Q: The target is methionine aminopeptidase 2 from Bacteroidota, possibly one domain of it. Target sequence: MVDASKNILLSAISRIKGGIRINEIGHYIETEARKKGYLVIKNLGGHGLGKALHEEPFDLLNYKDPNDKRRFRKGTVVAIETFINTHSTLAIEQADGFTLLGNKGGFAVQHEHTLVVTDDKPIILTAVD
The binder is a nanobody, and residues are numbered sequentially along each chain. Starting binder sequence: QVQLVETGGGLVQPGGSLKLSCAASGSISSFYSLGWYRQAPGKQRELVATMLSGRPPLSEDSVKGRFTISRDNAKNTVYLQMNSLKPEDTAVYYCNARPYGQPFNSYWGQGTQVTVSS

Predicted starting complex, target first:
Amino acid sequence: MVDASKNILLSAISRIKGGIRINEIGHYIETEARKKGYLVIKNLGGHGLGKALHEEPFDLLNYKDPNDKRRFRKGTVVAIETFINTHSTLAIEQADGFTLLGNKGGFAVQHEHTLVVTDDKPIILTAVD
Amino acid sequence: QVQLVETGGGLVQPGGSLKLSCAASGSISSFYSLGWYRQAPGKQRELVATMLSGRPPLSEDSVKGRFTISRDNAKNTVYLQMNSLKPEDTAVYYCNARPYGQPFNSYWGQGTQVTVSS
């Protein structure tokens, strides 16, 4: 599961360039997760970065919202995040203010990278281990 | 910070409807997510409905098709439309607003009681 989440993330990133629809990447993530028998968390997503820690574009989802017509723009910095789960599609904030649990339990894994969108391969800013 | 105040709860018969409101003291457009949770006596708090900024509403399976979250950014208000109410929907309903980032510094309202009974 951990390797699946990381591999899906890297494969999704390889498809990102300026002009690609944001919801196309979300669709790809969900499709690849389902092929491996997993679900995605639908009320979490990636986002843009810039002067503020979280900026436009917001809601880089792990599924296709058919009404989302936004496209990645060359030169923007974004965080791409995968939220893979065995049983759940919604994250529930707990009363302690720190914990998210899946609405149907199961195991969850999150991975993310920060990247710069280009006309070709993205520049991954967080790829240094 | 932001204060959240829920209103619109009450006693309603099975099959009835209610619309809950959550008034925020600040802008709701700046939050990562908005949500409605509920907690029945002796049970853990559960997510009922949620939406990310600018995205379609999502509902928990037990209320899907019956409950819909919505928002009015100009009024800084979050709504929960509750239709076809059942006795198992009896709970205190809480509004939630979660900022971007970690750790969470979510805002919660004080709750409004919904009682579904004959």
All structures and effects discussed here are computed, inferred from a structure prediction model's view of the interface, and none is measured. The first mutant carries G54R, in CDR2. What does that change do?

A: It is predicted to be helpful, so Arg54 joins the reference. The binder's Gly54 has no steady contact with the target. Arg54 gains a hydrogen bond from its backbone to the target's Asp59, and elsewhere the binder's Arg98 forms a salt bridge with the target's Glu93. A likely reason is that added positive charge suits the acidic surface around Asp59.

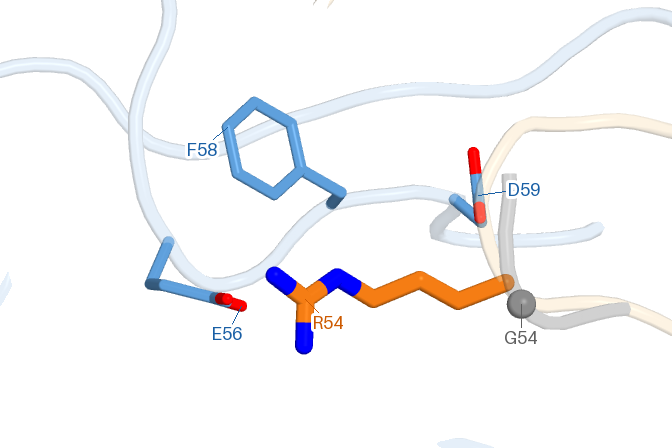
G54R in close-up, with the old side chain gray, the new one orange and the target's Glu56, Phe58 and Asp59 blue. Each close-up shows one of several predicted models, with close polar atoms joined by dashes; a bond that most other predictions lack is treated as absent in the text.

Q: Arg98 in CDR3 now pairs with the target's Glu93. What happens with R98Y?

A: The change is predicted to destabilize the complex strongly, and the reference keeps Arg98. The model no longer settles on a dependable placement for the binder, so there are no new contacts to read. Tyrosine carries no positive charge to replace the salt bridge with Glu93, which probably matters in this version of the interface.

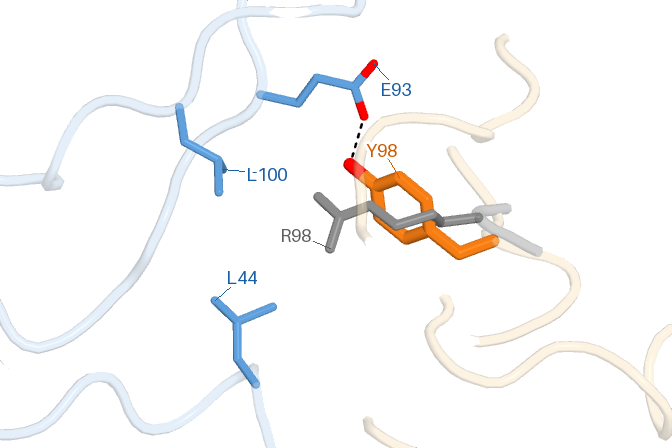
R98Y in close-up, with the target's Leu44, Glu93 and Leu100.

Q: The next mutant combines R55E in CDR2 with N96D, G101T and F104H in CDR3. In the reference, Arg55 forms salt bridges with the target's Asp59, Asp65 and Asp68, while Phe104 packs against Glu93, Gly97, Phe98 and Leu100. Asn96 and Gly101 make only slight contact. How does the set fare?

A: It is predicted to be very harmful, and all four changes are dropped. The binder loses its well-defined position on the target. R55E swaps a positive charge for a negative one opposite three aspartates, a plausible source of repulsion, but the changes come together and none can be blamed alone.

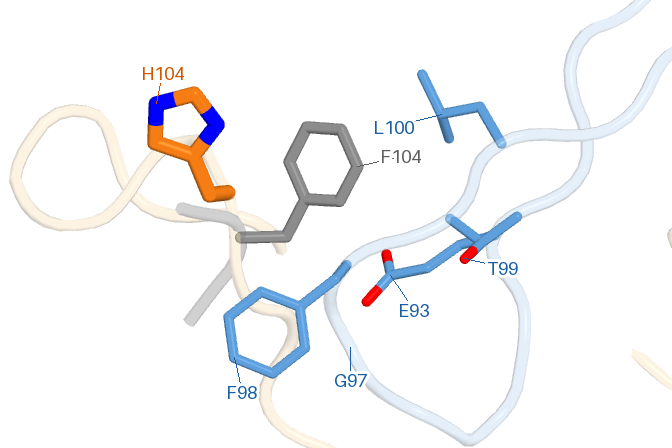
F104H laid onto the earlier design's pose, with the target's Glu93, Gly97, Phe98, Thr99 and Leu100.

Q: Tyr100, in CDR3, rests against the target's His54 and Phe58. What does Y100V do?

A: It is predicted to destabilize the complex strongly, so Tyr100 stays. Val100 still touches His54 but no longer reaches Phe58. Nearby, the binder's Pro103 loses Phe98, and Phe104 loses Glu93 and Gly97. Valine is smaller and not aromatic, which probably makes it a poor partner for this pair of rings.

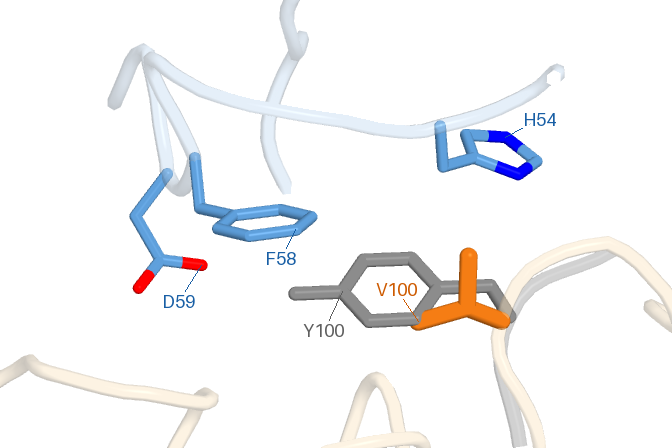
Y100V in close-up, with the target's His54, Phe58 and Asp59.

Q: Gln102 is also in CDR3, with no steady contact to the target in the reference. What about Q102S?

A: This one is predicted to be harmful, and Gln102 is kept. Ser102 has no steady contact either, so the direct contacts do not explain the result. The differences lie elsewhere: the binder's Arg54 gains packing on Phe58, while Leu52 loses Leu44, Pro103 loses Phe98 and Phe104 loses Glu93.

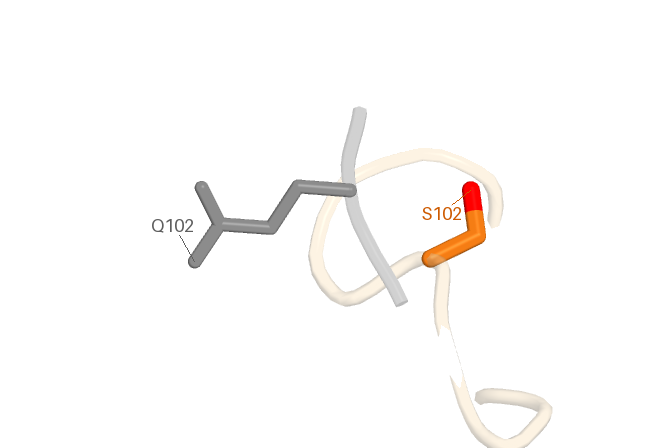
Q102S in close-up, with no target residue near enough to be drawn.

Q: Phe104 sits in CDR3 against the target's Glu93, Gly97, Phe98 and Leu100. How does F104N compare?

A: The mutant is predicted to be less stable than the reference, which retains Phe104. Of the four packing contacts, Asn104 keeps only the one with Phe98. Asparagine is smaller and polar, so it probably fills this largely nonpolar site less well.

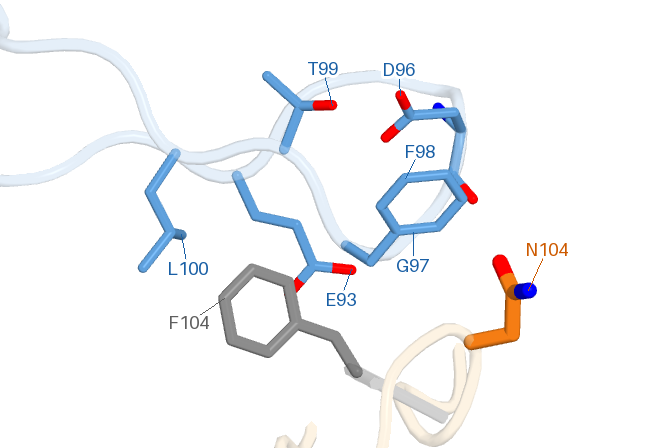
F104N in close-up, with the target's Glu93, Asp96, Gly97, Phe98, Thr99 and Leu100.

Q: Now four changes at once: P56W and L58M in CDR2, P103K and F104I in CDR3. In the reference, Pro56 touches the target's Asp65, Leu58 packs on Lys42, Asn43 and Leu90, Pro103 meets Phe98, and Phe104 holds the contacts just described. What is the outcome?

A: The combination is predicted to be very harmful, and none of it is carried forward. The model finds no placement it can trust. Four contact positions change together, including a proline replaced by charged lysine beside Phe98, and the mutant cannot show which change does the damage.

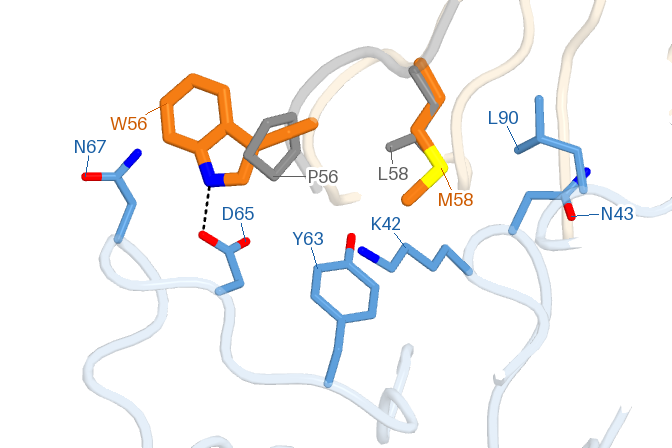
L58M and P56W in close-up, with the target's Lys42, Asn43, Tyr63, Asp65, Asn67 and Leu90.

Q: Back to Tyr100, beside His54 and Phe58. What does Y100E do?

A: A strong destabilization is predicted, and Tyr100 remains in the reference. Glu100 still touches Phe58 but loses His54. The binder's Tyr32, in CDR1, also loses its packing on Leu44 and its hydrogen bond to the backbone of Gly45, and Leu52 lets go of Leu44. A charged, non-aromatic side chain is probably a poor match for Phe58.

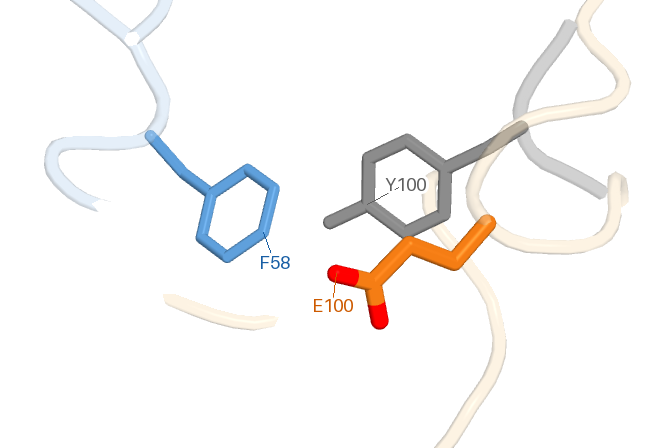
Y100E in close-up, with the old binder laid onto the new pose and the target's Phe58 shown.

Q: Leu58, at the end of CDR2, packs on the target's Lys42, Asn43 and Leu90. What is the effect of L58D on its own?

A: It is predicted to be very harmful, so Leu58 stays. The binder no longer has a reliable predicted position. Aspartate is charged where leucine is greasy, and that probably costs the packing against Leu90, even with the positive Lys42 close by.

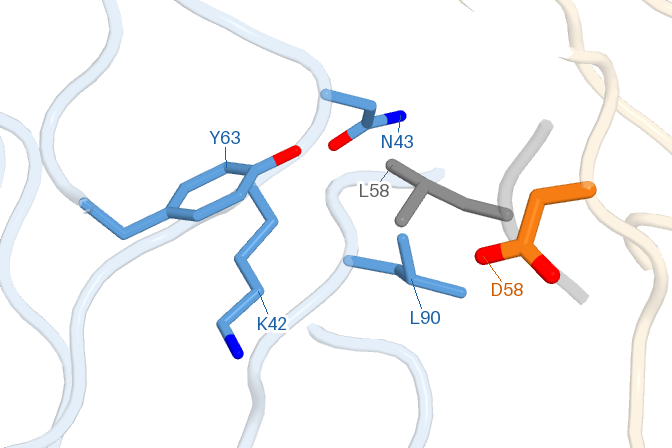
L58D in close-up, with the target's Lys42, Asn43, Tyr63 and Leu90.

Q: And L58F, which keeps the side chain nonpolar?

A: The prediction is again strongly destabilizing, and the reference does not change. Here too the model cannot place the binder with confidence. Since phenylalanine is nonpolar, polarity cannot be the issue this time; its greater bulk may be too much for the space leucine fills.

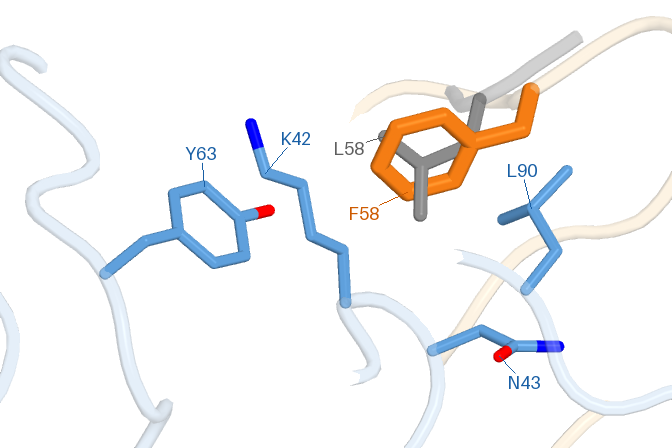
L58F in close-up, with the target's Lys42, Asn43, Tyr63 and Leu90.

Q: The next mutant joins Y32F in CDR1, S53R and R54K in CDR2, and R98Y in CDR3. In the reference, Tyr32 packs on Leu44 and bonds to the backbone of Gly45, Ser53 hydrogen-bonds to Asp59, Arg54 reaches Asp59 through its backbone, and Arg98 pairs with Glu93. What does the model predict?

A: The set is predicted to be helpful, and all four changes enter the reference. The binder's pose shifts. Phe32 now packs on the target's Asn43, Leu44, Asp59 and Leu61. Arg53 packs on Phe58 and forms a salt bridge with Asp59, while Lys54 has no steady contact. Tyr98 packs on Leu44 and hydrogen-bonds to Glu93. Framework Arg45 gains Ile92 and the backbone of Glu93, though Tyr37 loses its own bond to that backbone. R98Y fares badly alone, so its value probably depends on its surroundings; no single change can take the credit.

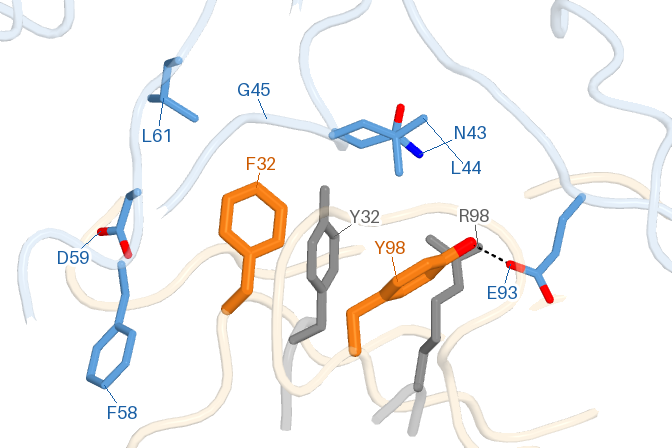
Y32F and R98Y in close-up, with the target's Asn43, Leu44, Gly45, Phe58, Asp59, Leu61 and Glu93.

Q: From that reference, another group: S30Y in CDR1, L52E and R53K in CDR2, and F104Y in CDR3. Ser30 has no steady contact, Leu52 packs on Asn43, Arg53 holds Phe58 and Asp59, and Phe104 packs on Glu93, Gly97, Phe98, Thr99 and Leu100, with a backbone hydrogen bond to Glu93. How does it do?

A: It is predicted to be very harmful, and the reference stands. The dependable pose is lost. L52E places a negative charge in a region that already holds the target's Asp59, which may contribute, but the four changes cannot be separated.

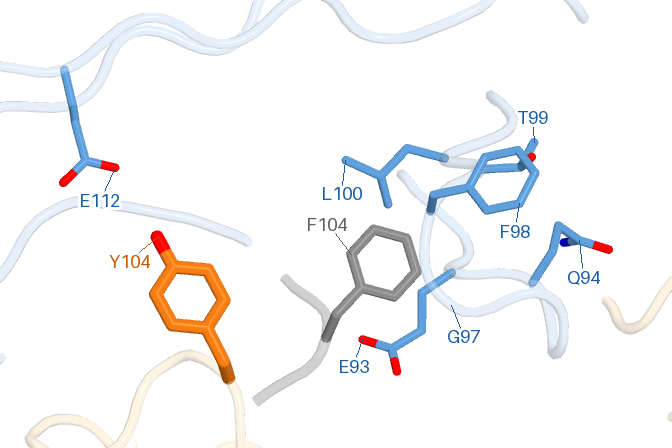
F104Y laid onto the earlier design's pose, with the target's Glu93, Gln94, Gly97, Phe98, Thr99, Leu100 and Glu112.

Q: Pro103, in CDR3, now packs on the target's Leu44, Phe83 and Leu100. What does P103F do?

A: The change is predicted to be harmful, and Pro103 stays. Phe103 keeps Leu44 and Leu100 and adds Ala91 and Glu93, but gives up Phe83. Around it, the binder's Arg45 exchanges Ile92 for Ala95, Leu47 loses Leu90 and Arg53 loses Phe58. The larger ring probably gains contacts of its own at its neighbors' expense.

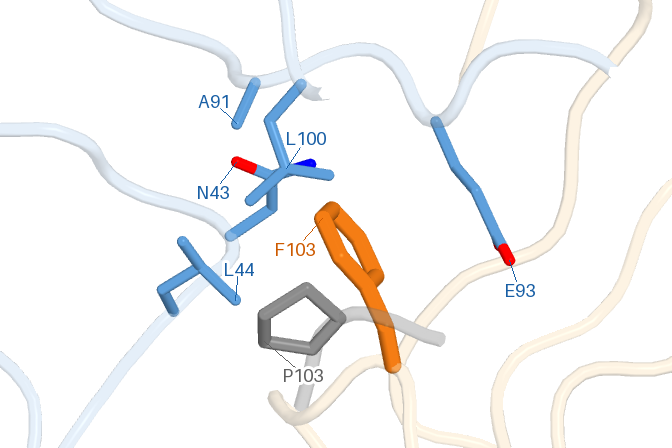
P103F in close-up, with the old binder laid onto the new pose and the target's Asn43, Leu44, Ala91, Glu93 and Leu100.

Q: Arg53, in CDR2, packs on Phe58 and forms a salt bridge with Asp59. What about R53P?

A: It is predicted to destabilize the complex, so Arg53 is retained. Pro53 has no steady contact with the target. Ser30 picks up Phe58, Phe32 gains Gly45 and Leu58 gains Leu90, but Arg45 loses both its contacts and Leu52 loses Asn43. Proline is short and uncharged, so it probably cannot replace what arginine does here.

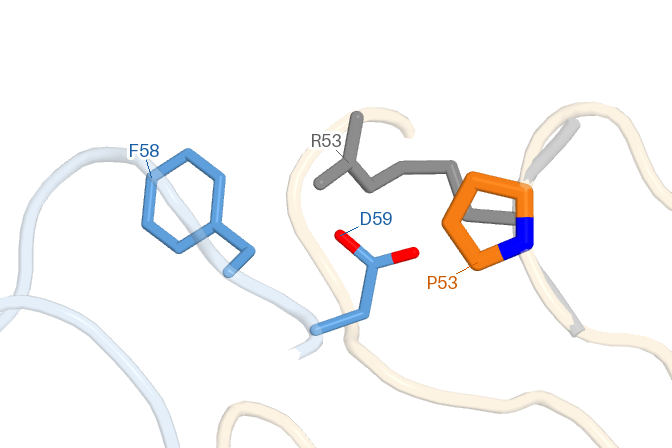
R53P in close-up, with the target's Phe58 and Asp59.

Q: Gly101, in CDR3, shares a backbone-to-backbone hydrogen bond with the target's Gly45. Does G101A alter anything?

A: It is predicted to be harmless but no improvement, so glycine stays in the reference. Ala101 keeps the Gly45 bond, packs on Leu44 and adds a backbone hydrogen bond to Asp59. Against that, Phe32 loses Leu44, Leu47 loses Leu90 and Arg53 loses Phe58. The gains and losses appear to balance.

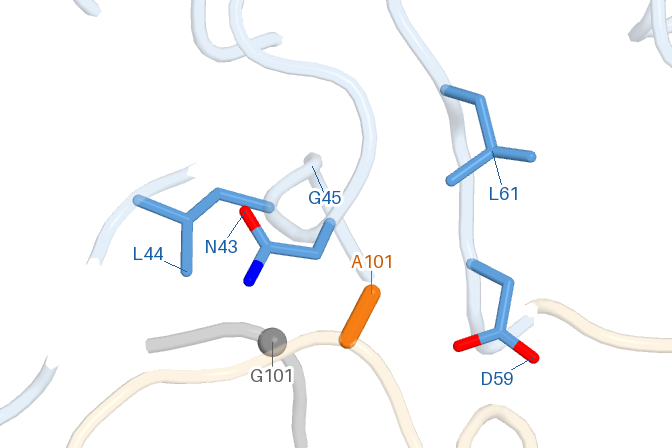
G101A in close-up, with the target's Asn43, Leu44, Gly45, Asp59 and Leu61.

Q: Position 53 once more, this time with R53L. What is the prediction?

A: The change is predicted to stabilize the complex, and Leu53 replaces Arg53 in the reference. The salt bridge with Asp59 disappears, yet the packing on Phe58 remains, and Phe32 gains Gly45. A nonpolar side chain probably suits Phe58 well, and the lost charge pair seems dispensable.

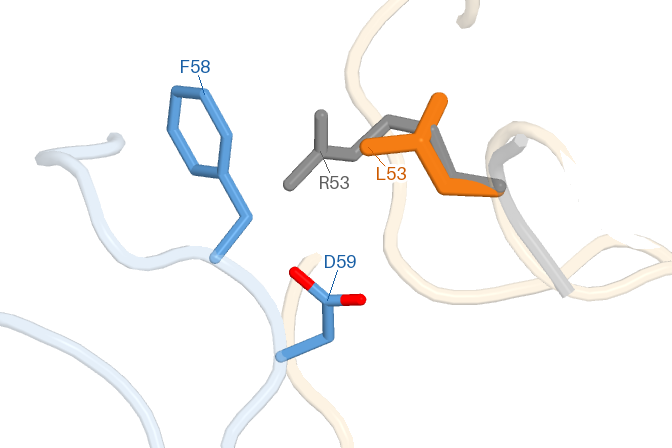
R53L in close-up, with the target's Phe58 and Asp59.

Q: Which design comes out best overall, and how does it differ from the start?

A: The mutant with R53L is the best, and is predicted to be far better than the starting binder, though its modelled interface is only moderately confident. Relative to the start it carries Y32F, S53L, G54K and R98Y. Final binder sequence: QVQLVETGGGLVQPGGSLKLSCAASGSISSFFSLGWYRQAPGKQRELVATMLLKRPPLSEDSVKGRFTISRDNAKNTVYLQMNSLKPEDTAVYYCNAYPYGQPFNSYWGQGTQVTVSS

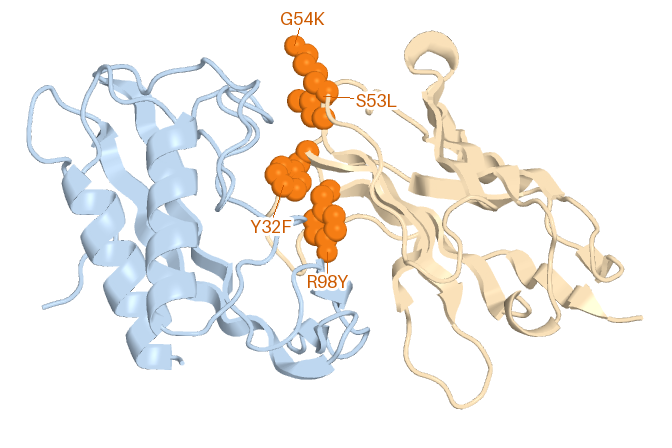
The whole final complex, with the target pale blue, the binder pale orange and the side chains that differ from the start as orange spheres.

Q: What, then, does this target want from a binder?

A: The predictions favor nonpolar and aromatic side chains at the center, with charge kept to the places where it finds a partner. In CDR2, Leu58 looks least tolerant: both aspartate and phenylalanine are very harmful there. Position 53 favors a side chain that reaches Phe58, with leucine ahead of arginine and proline behind both. Arg55 faces Asp59, Asp65 and Asp68, so positive charge makes sense; its reversal is tested only within a failed group.

In CDR3, position 100 favors tyrosine, which packs on His47 and His54 in the final model; valine and glutamate both do badly. Phe104 is best left alone, since asparagine is harmful and the histidine, isoleucine and tyrosine versions appear only in failed groups. Pro103 is preferred to the larger phenylalanine, Gln102 to serine, and position 101 accepts glycine or alanine.

Phe32 and Tyr98 suit the final pose, around Leu44 and Glu93, but they arrive together with other changes, and Tyr98 fails in the earlier setting. The broader advice is to avoid extra bulk or charge at Leu58, to avoid losing the aromatic rings at 100 and 104, and to judge each change in the context of its neighbors.